# Shaping a minibinder for an Hsp90 activator-like protein

Our target is the Activator of Hsp90 ATPase homologue 1/2-like C-terminal domain-containing protein from an Actinomycetota bacterium.

Here is the target sequence: MSDHEPDFGPRGDFSTSCEVDAPRERVFAAYTDAAAIPHFWAPEGVEIPPDSVDLEPVAGGAFNMVMKLDDDEYPMTGTFAEVVEPEFVSFHEPGLDIRCVISFDDIGDGRTRVTVLQTNVPEQLRGENAEMGFQSSFRRLAAYLAGEPA

And here is our starting minibinder: MVFEYFTEEQLKELEEYFKKFEAGDYDAPPTKDIPTNGFTLSEKKTLYIVLKLLYKAQKKKLQ

Backbone model:
């Protein structure tokens, strides 16, 4: 049905979602709180030093951090595009020109559906492998929101 | 059961890609026949960084 969109070669869209047992205001807060980001944002086994997070959750604000694995450090940069509390955040990763929207839908009973939509994604970073990576991050998010050790 | 980022075949392809990229061959494709034509050098370097991180995270086997 949506096959009418332009084909940009190796780039395309990716989307995945989860449901978490927290109201969307709390989920939104986690994604906009520099202290929360290290608990869930990176793939399992990757550390984000808390003092490396530069988070200004407003249009044009920074979304930067360092991902650390063993003795190696991987700087990650981004810029918030639009921040609409408590409905969604969006940001742009200029290194690969990837755009991301993370939406928070109230599904009743104090629960939220979190949906990630990425556009302009290189083929190497989307598909089943990306699905697994985001689902791992979602599990850590759920644990963080429940007050459990990550 | 948790599915990994890369298959065994993809991991071997990435190992060859990393060797070539680190030796200065920035045109080497990360996986078999998926080229990075149309990517700037800066974009290729960013992709290398992300793939290396994901590769090392998977190989570390932290469960």

Every structure and outcome you will meet comes from computation, and none from experiment.

## The binder's N-terminal loop

We begin with Y5L, in the binder's opening loop, and the result is inferior by the score. Neither the tyrosine nor the leucine version can be placed reliably on the target, so contacts offer no explanation. The starting design remains the current lead.

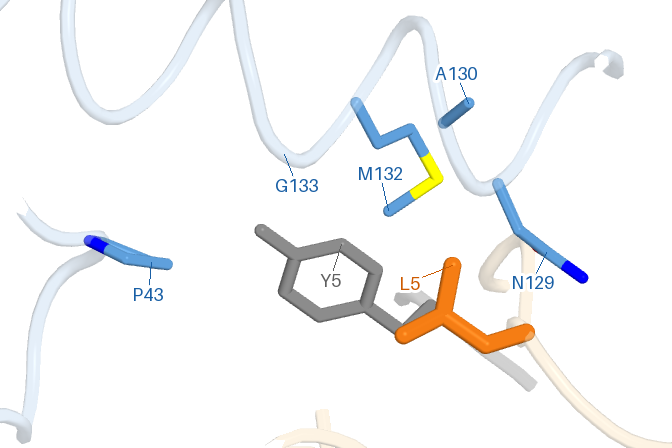
Y5L, with the old side chain in gray, the new one in orange, and target residues including N129, M132 and G133 in blue. Throughout, dashed lines are the polar contacts of just the one model drawn; the text goes by what most predictions agree on, which may be fewer bonds.

Round two moves next door with E4Q, which is predicted to strengthen binding greatly. An uncertain placement gives way to a defined one, where Q4 hydrogen-bonds to the backbone of target L125 and rests against N129 and A130. Glutamine is about the size of glutamate, but it is neutral and can donate a hydrogen bond, which may be what this spot needs. We carry E4Q forward.

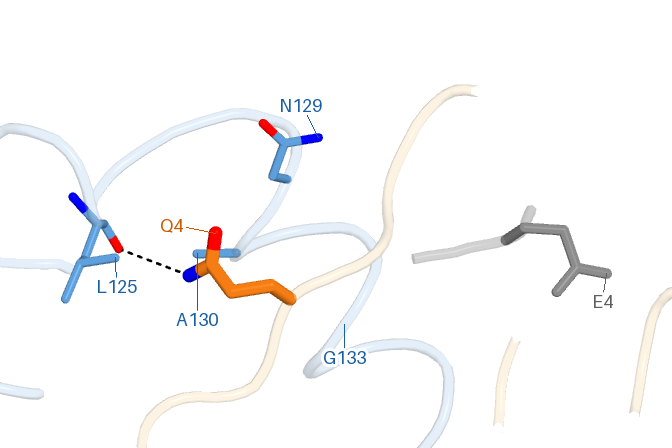
E4Q near target L125, N129 and A130, with the earlier binder overlaid on the new pose.

## The middle loop and the second helix

Round three brings F39Y/V50G, in the middle loop and second helix respectively, and this design is predicted to bind more weakly. F39 lay against target L96, P122 and Q124; the tyrosine instead meets target F8 and hydrogen-bonds to Q124. Meanwhile, glycine hardly reaches target Y74, where the valine sat. Either loss of nonpolar contact could be responsible.

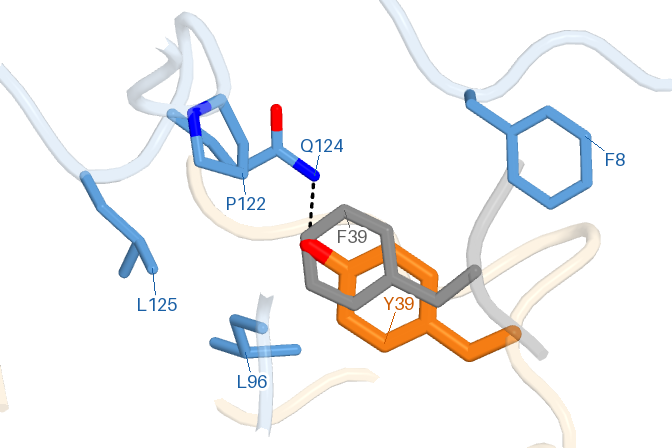
F39Y among target F8, L96, P122 and Q124.

Now go to the far end of the second helix. K61L, our fourth round, is predicted to be beneficial. The lysine both leaned on target E44 and formed a salt bridge with it, while leucine keeps only the packing. Binder I34 also loses touch with target Q124. These contacts don't explain the gain, though exposed salt bridges are often worth little. K61L joins E4Q in the current lead.

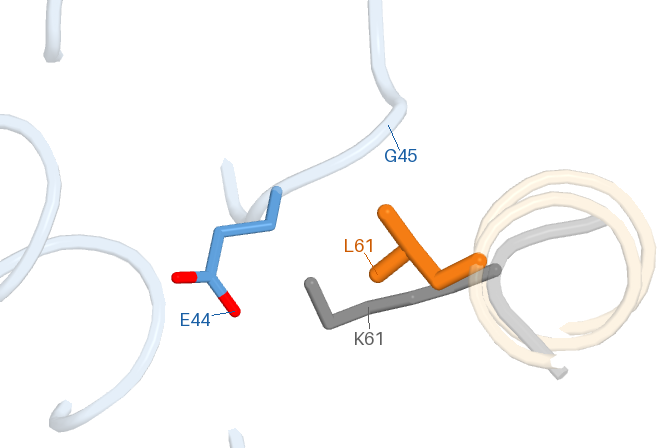
K61L beside target E44 and G45.

In round five, L53Q in the same helix is predicted to be strongly deleterious. The leucine nestled against target M67, K68 and L69, and with glutamine there is no longer a dependable binding mode. Presumably a polar amide is a poor partner for that largely greasy stretch of strand.

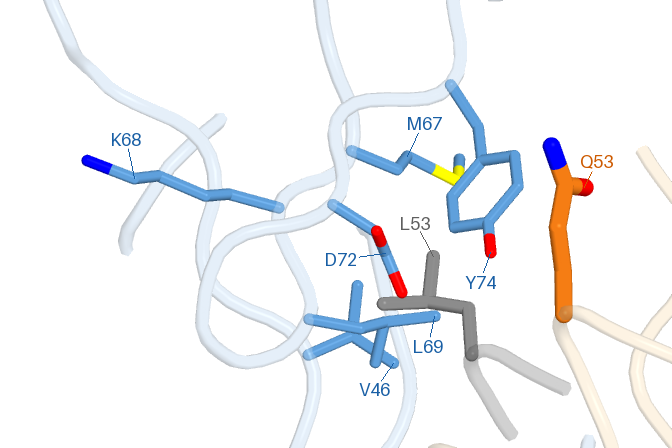
L53Q with target V46, M67, K68 and L69.

Round six tries L61Q, and it is far inferior by the score. Packing against target E44 turns into a hydrogen bond to its backbone. But notice that the binder also moves, and at the other end of its chain M1 parts from target W41, F91 and E93. The new bond apparently cannot pay for that rearrangement.

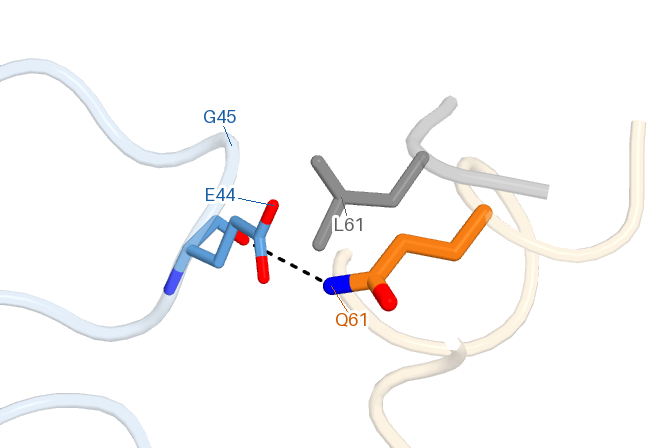
L61Q next to target E44 and G45.

Next comes Y5R/L53M, and the pair is predicted to weaken binding sharply. Arginine preserves what the tyrosine had: backbone hydrogen bonds with target N129 and contact with M132. Methionine keeps target M67 but exchanges K68 and L69 for Y74, and the binder repositions. We might suspect the flexible methionine fits less snugly than leucine, but this round cannot separate the substitutions.

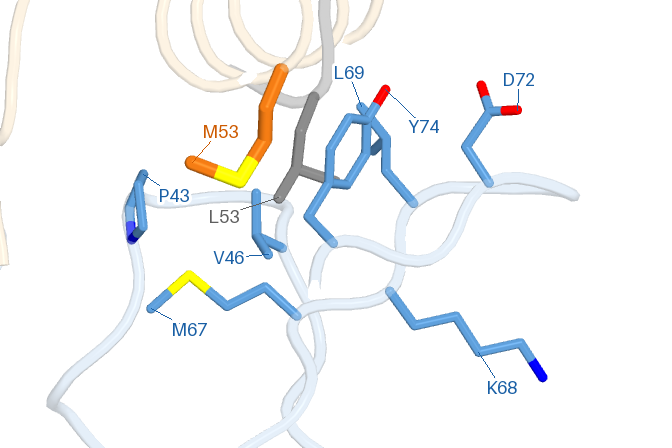
L53M among target M67, K68, L69 and Y74.

Round eight removes a side chain with F39G, giving a design predicted to bind much more weakly. In the current lead, the ring touches target F8, P122 and Q124. Glycine gives these up for a backbone hydrogen bond with target D7, and the binder settles differently. Lost packing and a floppier loop are both plausible causes.

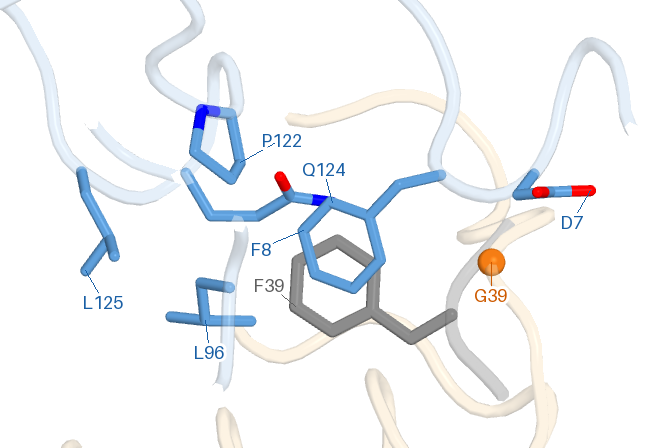
F39G with target D7, F8, P122 and Q124.

With L61H in round nine, the prediction is strongly deleterious. Histidine still lies against target E44 and adds a hydrogen bond to it, yet binder M1 loses target F91 and F134. So leucine outperforms lysine, glutamine and histidine here. That suggests a preference for a nonpolar side chain, although the local contacts don't tell us why.

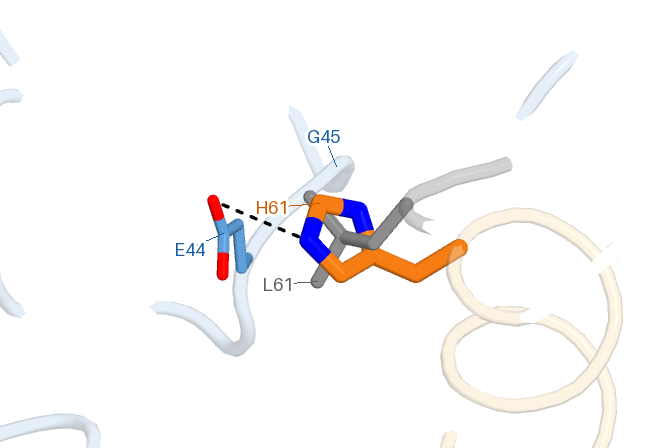
L61H alongside target E44 and G45.

Round ten puts E43M near the start of the second helix, and it is predicted to weaken binding greatly. Both side chains touch target L96, but only glutamate makes the salt bridge with target R11. Compare that with K61L: one charge pair was dispensable, while this one appears to matter. The current lead is still E4Q/K61L.

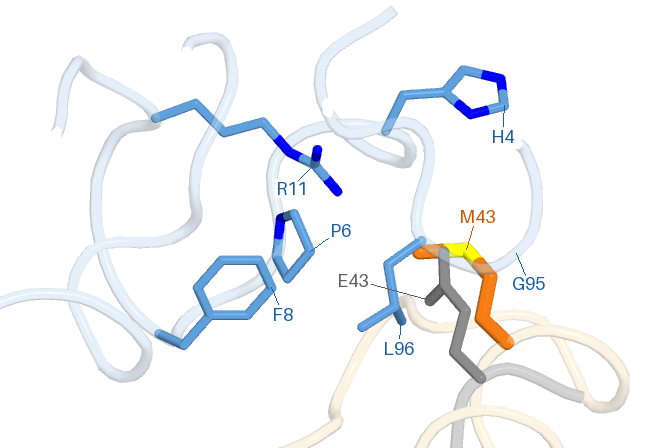
E43M near target R11, G95 and L96.

## The N-terminal tip

For round eleven we take F3V, which is far inferior by the score. F3 was surrounded by target W41, A42, P43, M67, G133, F134 and S137. Valine reaches only target E44, and as the binder shifts, M1 loses contacts too. I read this as a pocket that needs a large hydrophobic group, with valine too short to fill it.

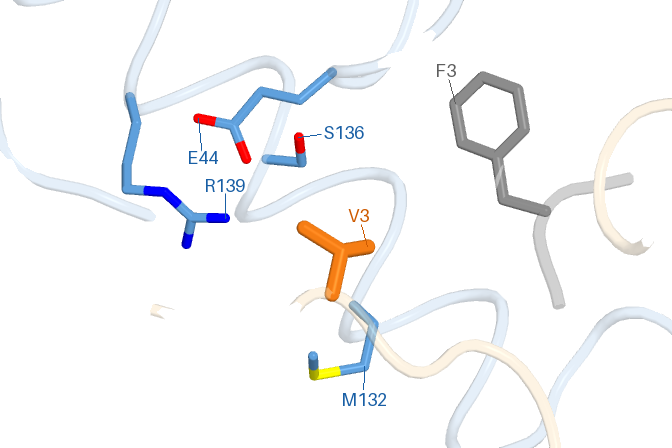
F3V with target E44, M132, S136 and R139, the earlier binder superimposed on the new pose.

Round twelve combines M1L/F3M, and the design is predicted to bind far more weakly. M1 had tucked against target W41, F91 and F134, its backbone hydrogen-bonding to E93 and Q118. Now the binder moves, and neither new residue holds a lasting contact. We can't apportion the blame, but simply staying hydrophobic at both positions seems insufficient.

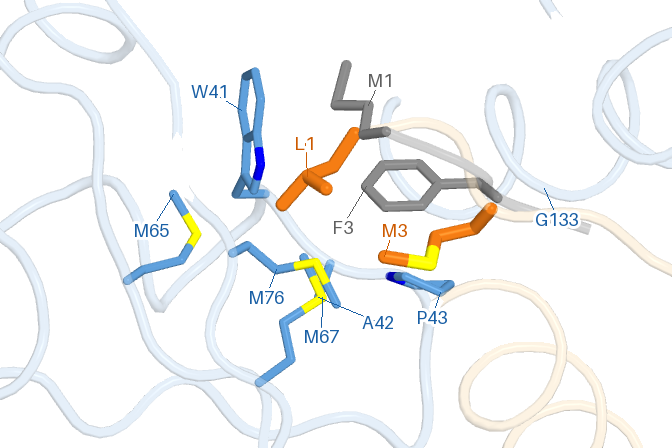
M1L/F3M with target W41, A42, P43 and M67.

## Across the helices and loops

Round thirteen places an aromatic ring in each helix with Q10F/V50F, a combination predicted to be highly deleterious. Position 10 trades its hydrogen bond with target N129 for packing against Q124 and L125. Position 50 keeps target Y74 and adds L96. However, the binder is displaced, and its first three residues each lose contacts. The extra bulk may be levering the tip out of place.

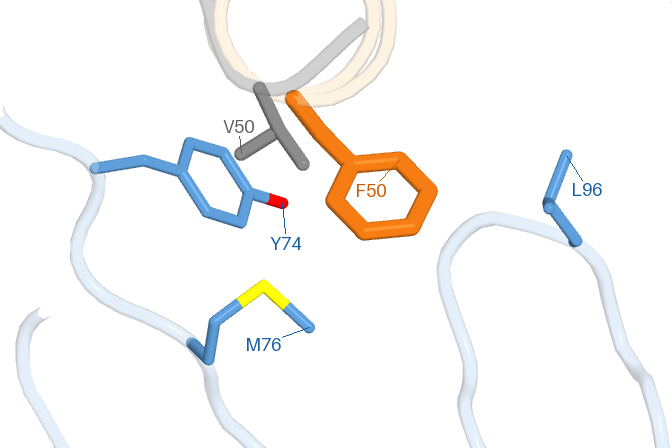
V50F near target Y74, M76 and L96, with the earlier binder overlaid on the new pose.

Then we have A57V in the second helix, predicted to weaken binding substantially. Alanine sat close against target G45 and V46. Valine touches target V46 and L69 instead, and in the altered pose binder M1 loses target F91 and F134. There is probably too little room for a branched side chain, and valine is also less comfortable in a helix.

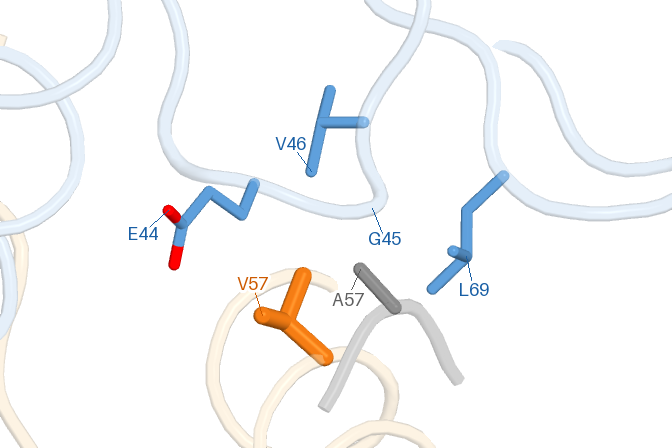
A57V beside target G45, V46 and L69.

Round fifteen, F39I, is much inferior by the score. Isoleucine holds on to target F8 but lets go of P122 and Q124, and the salt bridge between binder E43 and target R11 disappears. Together with the glycine result, this suggests that phenylalanine's reach and flat shape matter. Tyrosine remains an open question, since it came only with V50G.

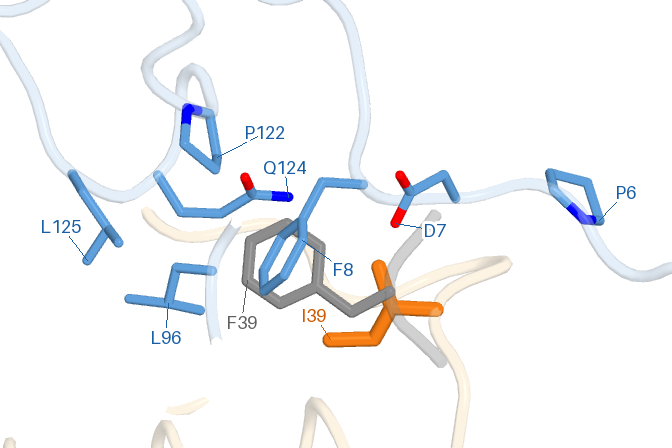
F39I among target F8, L96, P122 and Q124.

Round sixteen pairs Y5L/I49M, and this design is predicted to bind more tightly. Leucine retains the backbone hydrogen bonds with target N129 and the contact with M132. In the second helix, methionine keeps target Y74 and extends to P75, while binder T46 also picks up Y74. Broader packing there is a tempting explanation. But Y5L was tried alone only before there was a defined pose, and I49M never was, so neither gets sole credit. Both enter the current lead.

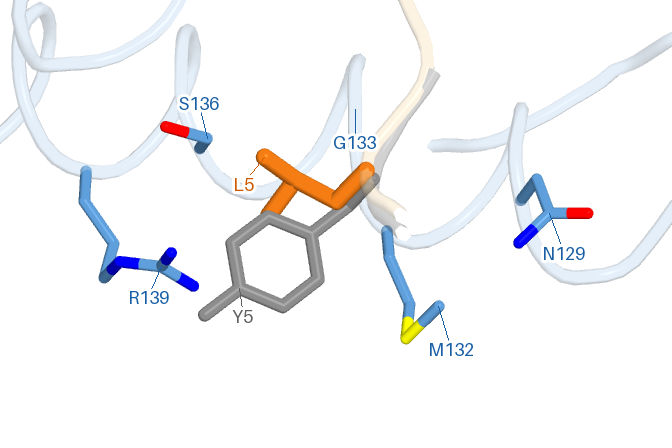
Y5L with target N129, M132, G133 and S136.

Back in the opening loop, V2S is predicted to be strongly deleterious. Valine rested on target L125, whereas serine finds no stable partner. The binder shifts, and its F3 comes away from target W41 and A42. That small hydrophobic contact may help hold the neighbouring ring in its pocket.

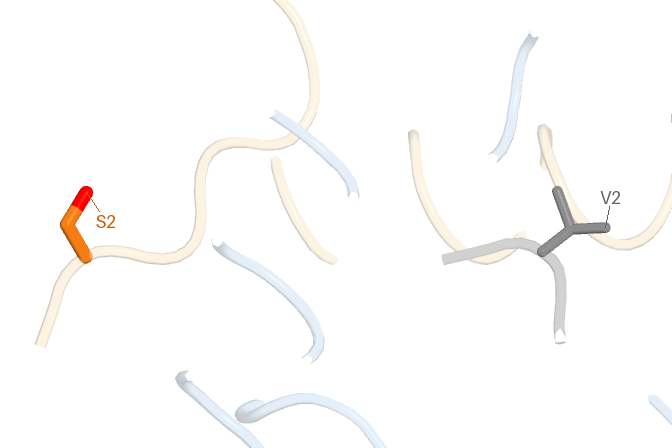
V2S with the earlier binder overlaid on the new pose and no target residue near enough to show.

Round eighteen introduces I34K in the middle loop, and the design is predicted to bind much more weakly. Isoleucine touched target Q124. Lysine does too, adding a backbone hydrogen bond to it and a contact with E123. Yet binder P35 and F39 both lose their packing against target Q124, so the local gain may come at the expense of the rest of the loop. We keep isoleucine.

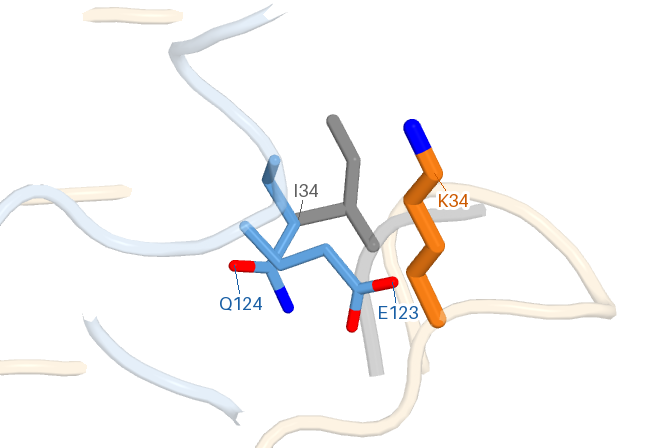
I34K beside target E123 and Q124, the earlier binder superimposed on the new pose.

## The interface as a whole

Our best design is E4Q/Y5L/I49M/K61L. It is far superior to the start by the score, and its interface is predicted with confidence.

Here is its sequence: MVFQLFTEEQLKELEEYFKKFEAGDYDAPPTKDIPTNGFTLSEKKTLYMVLKLLYKAQKKLLQ

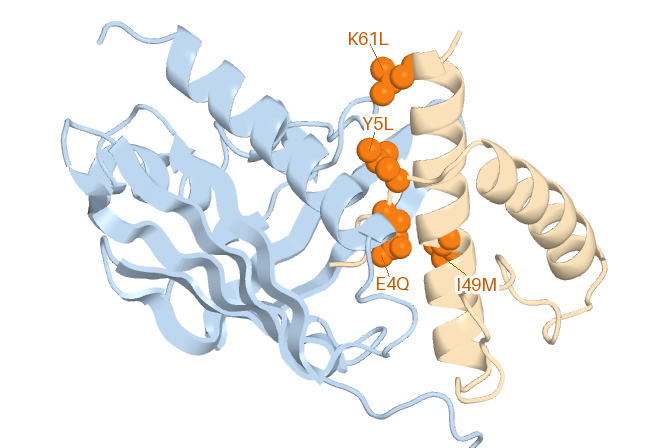
The final complex, with the target in pale blue, the binder in pale orange, and side chains that differ from the start as orange spheres.

So what does this target want? The predictions favor a hydrophobic binder tip, with M1 against target W41, F91 and F134, V2 on target L125, and the F3 ring filling its pocket. They prefer a neutral amide to an acid at binder position 4, while position 5 bonds to target N129 through its backbone.

Further along the binder, they favor I34 and F39 beside target Q124, and an acidic E43 opposite target R11. The second helix does best with a mostly nonpolar face: M49 and V50 on target Y74, L53 against target M67 and L69, a small A57 by target G45 and V46, and L61 next to target E44.

They disfavor shrinking the binder's rings at 3 and 39, putting polar side chains at 2, 34, 53 or 61, and crowding position 57. And be wary of a new hydrogen bond that costs packing elsewhere, because in these models that trade repeatedly goes with weaker predicted binding.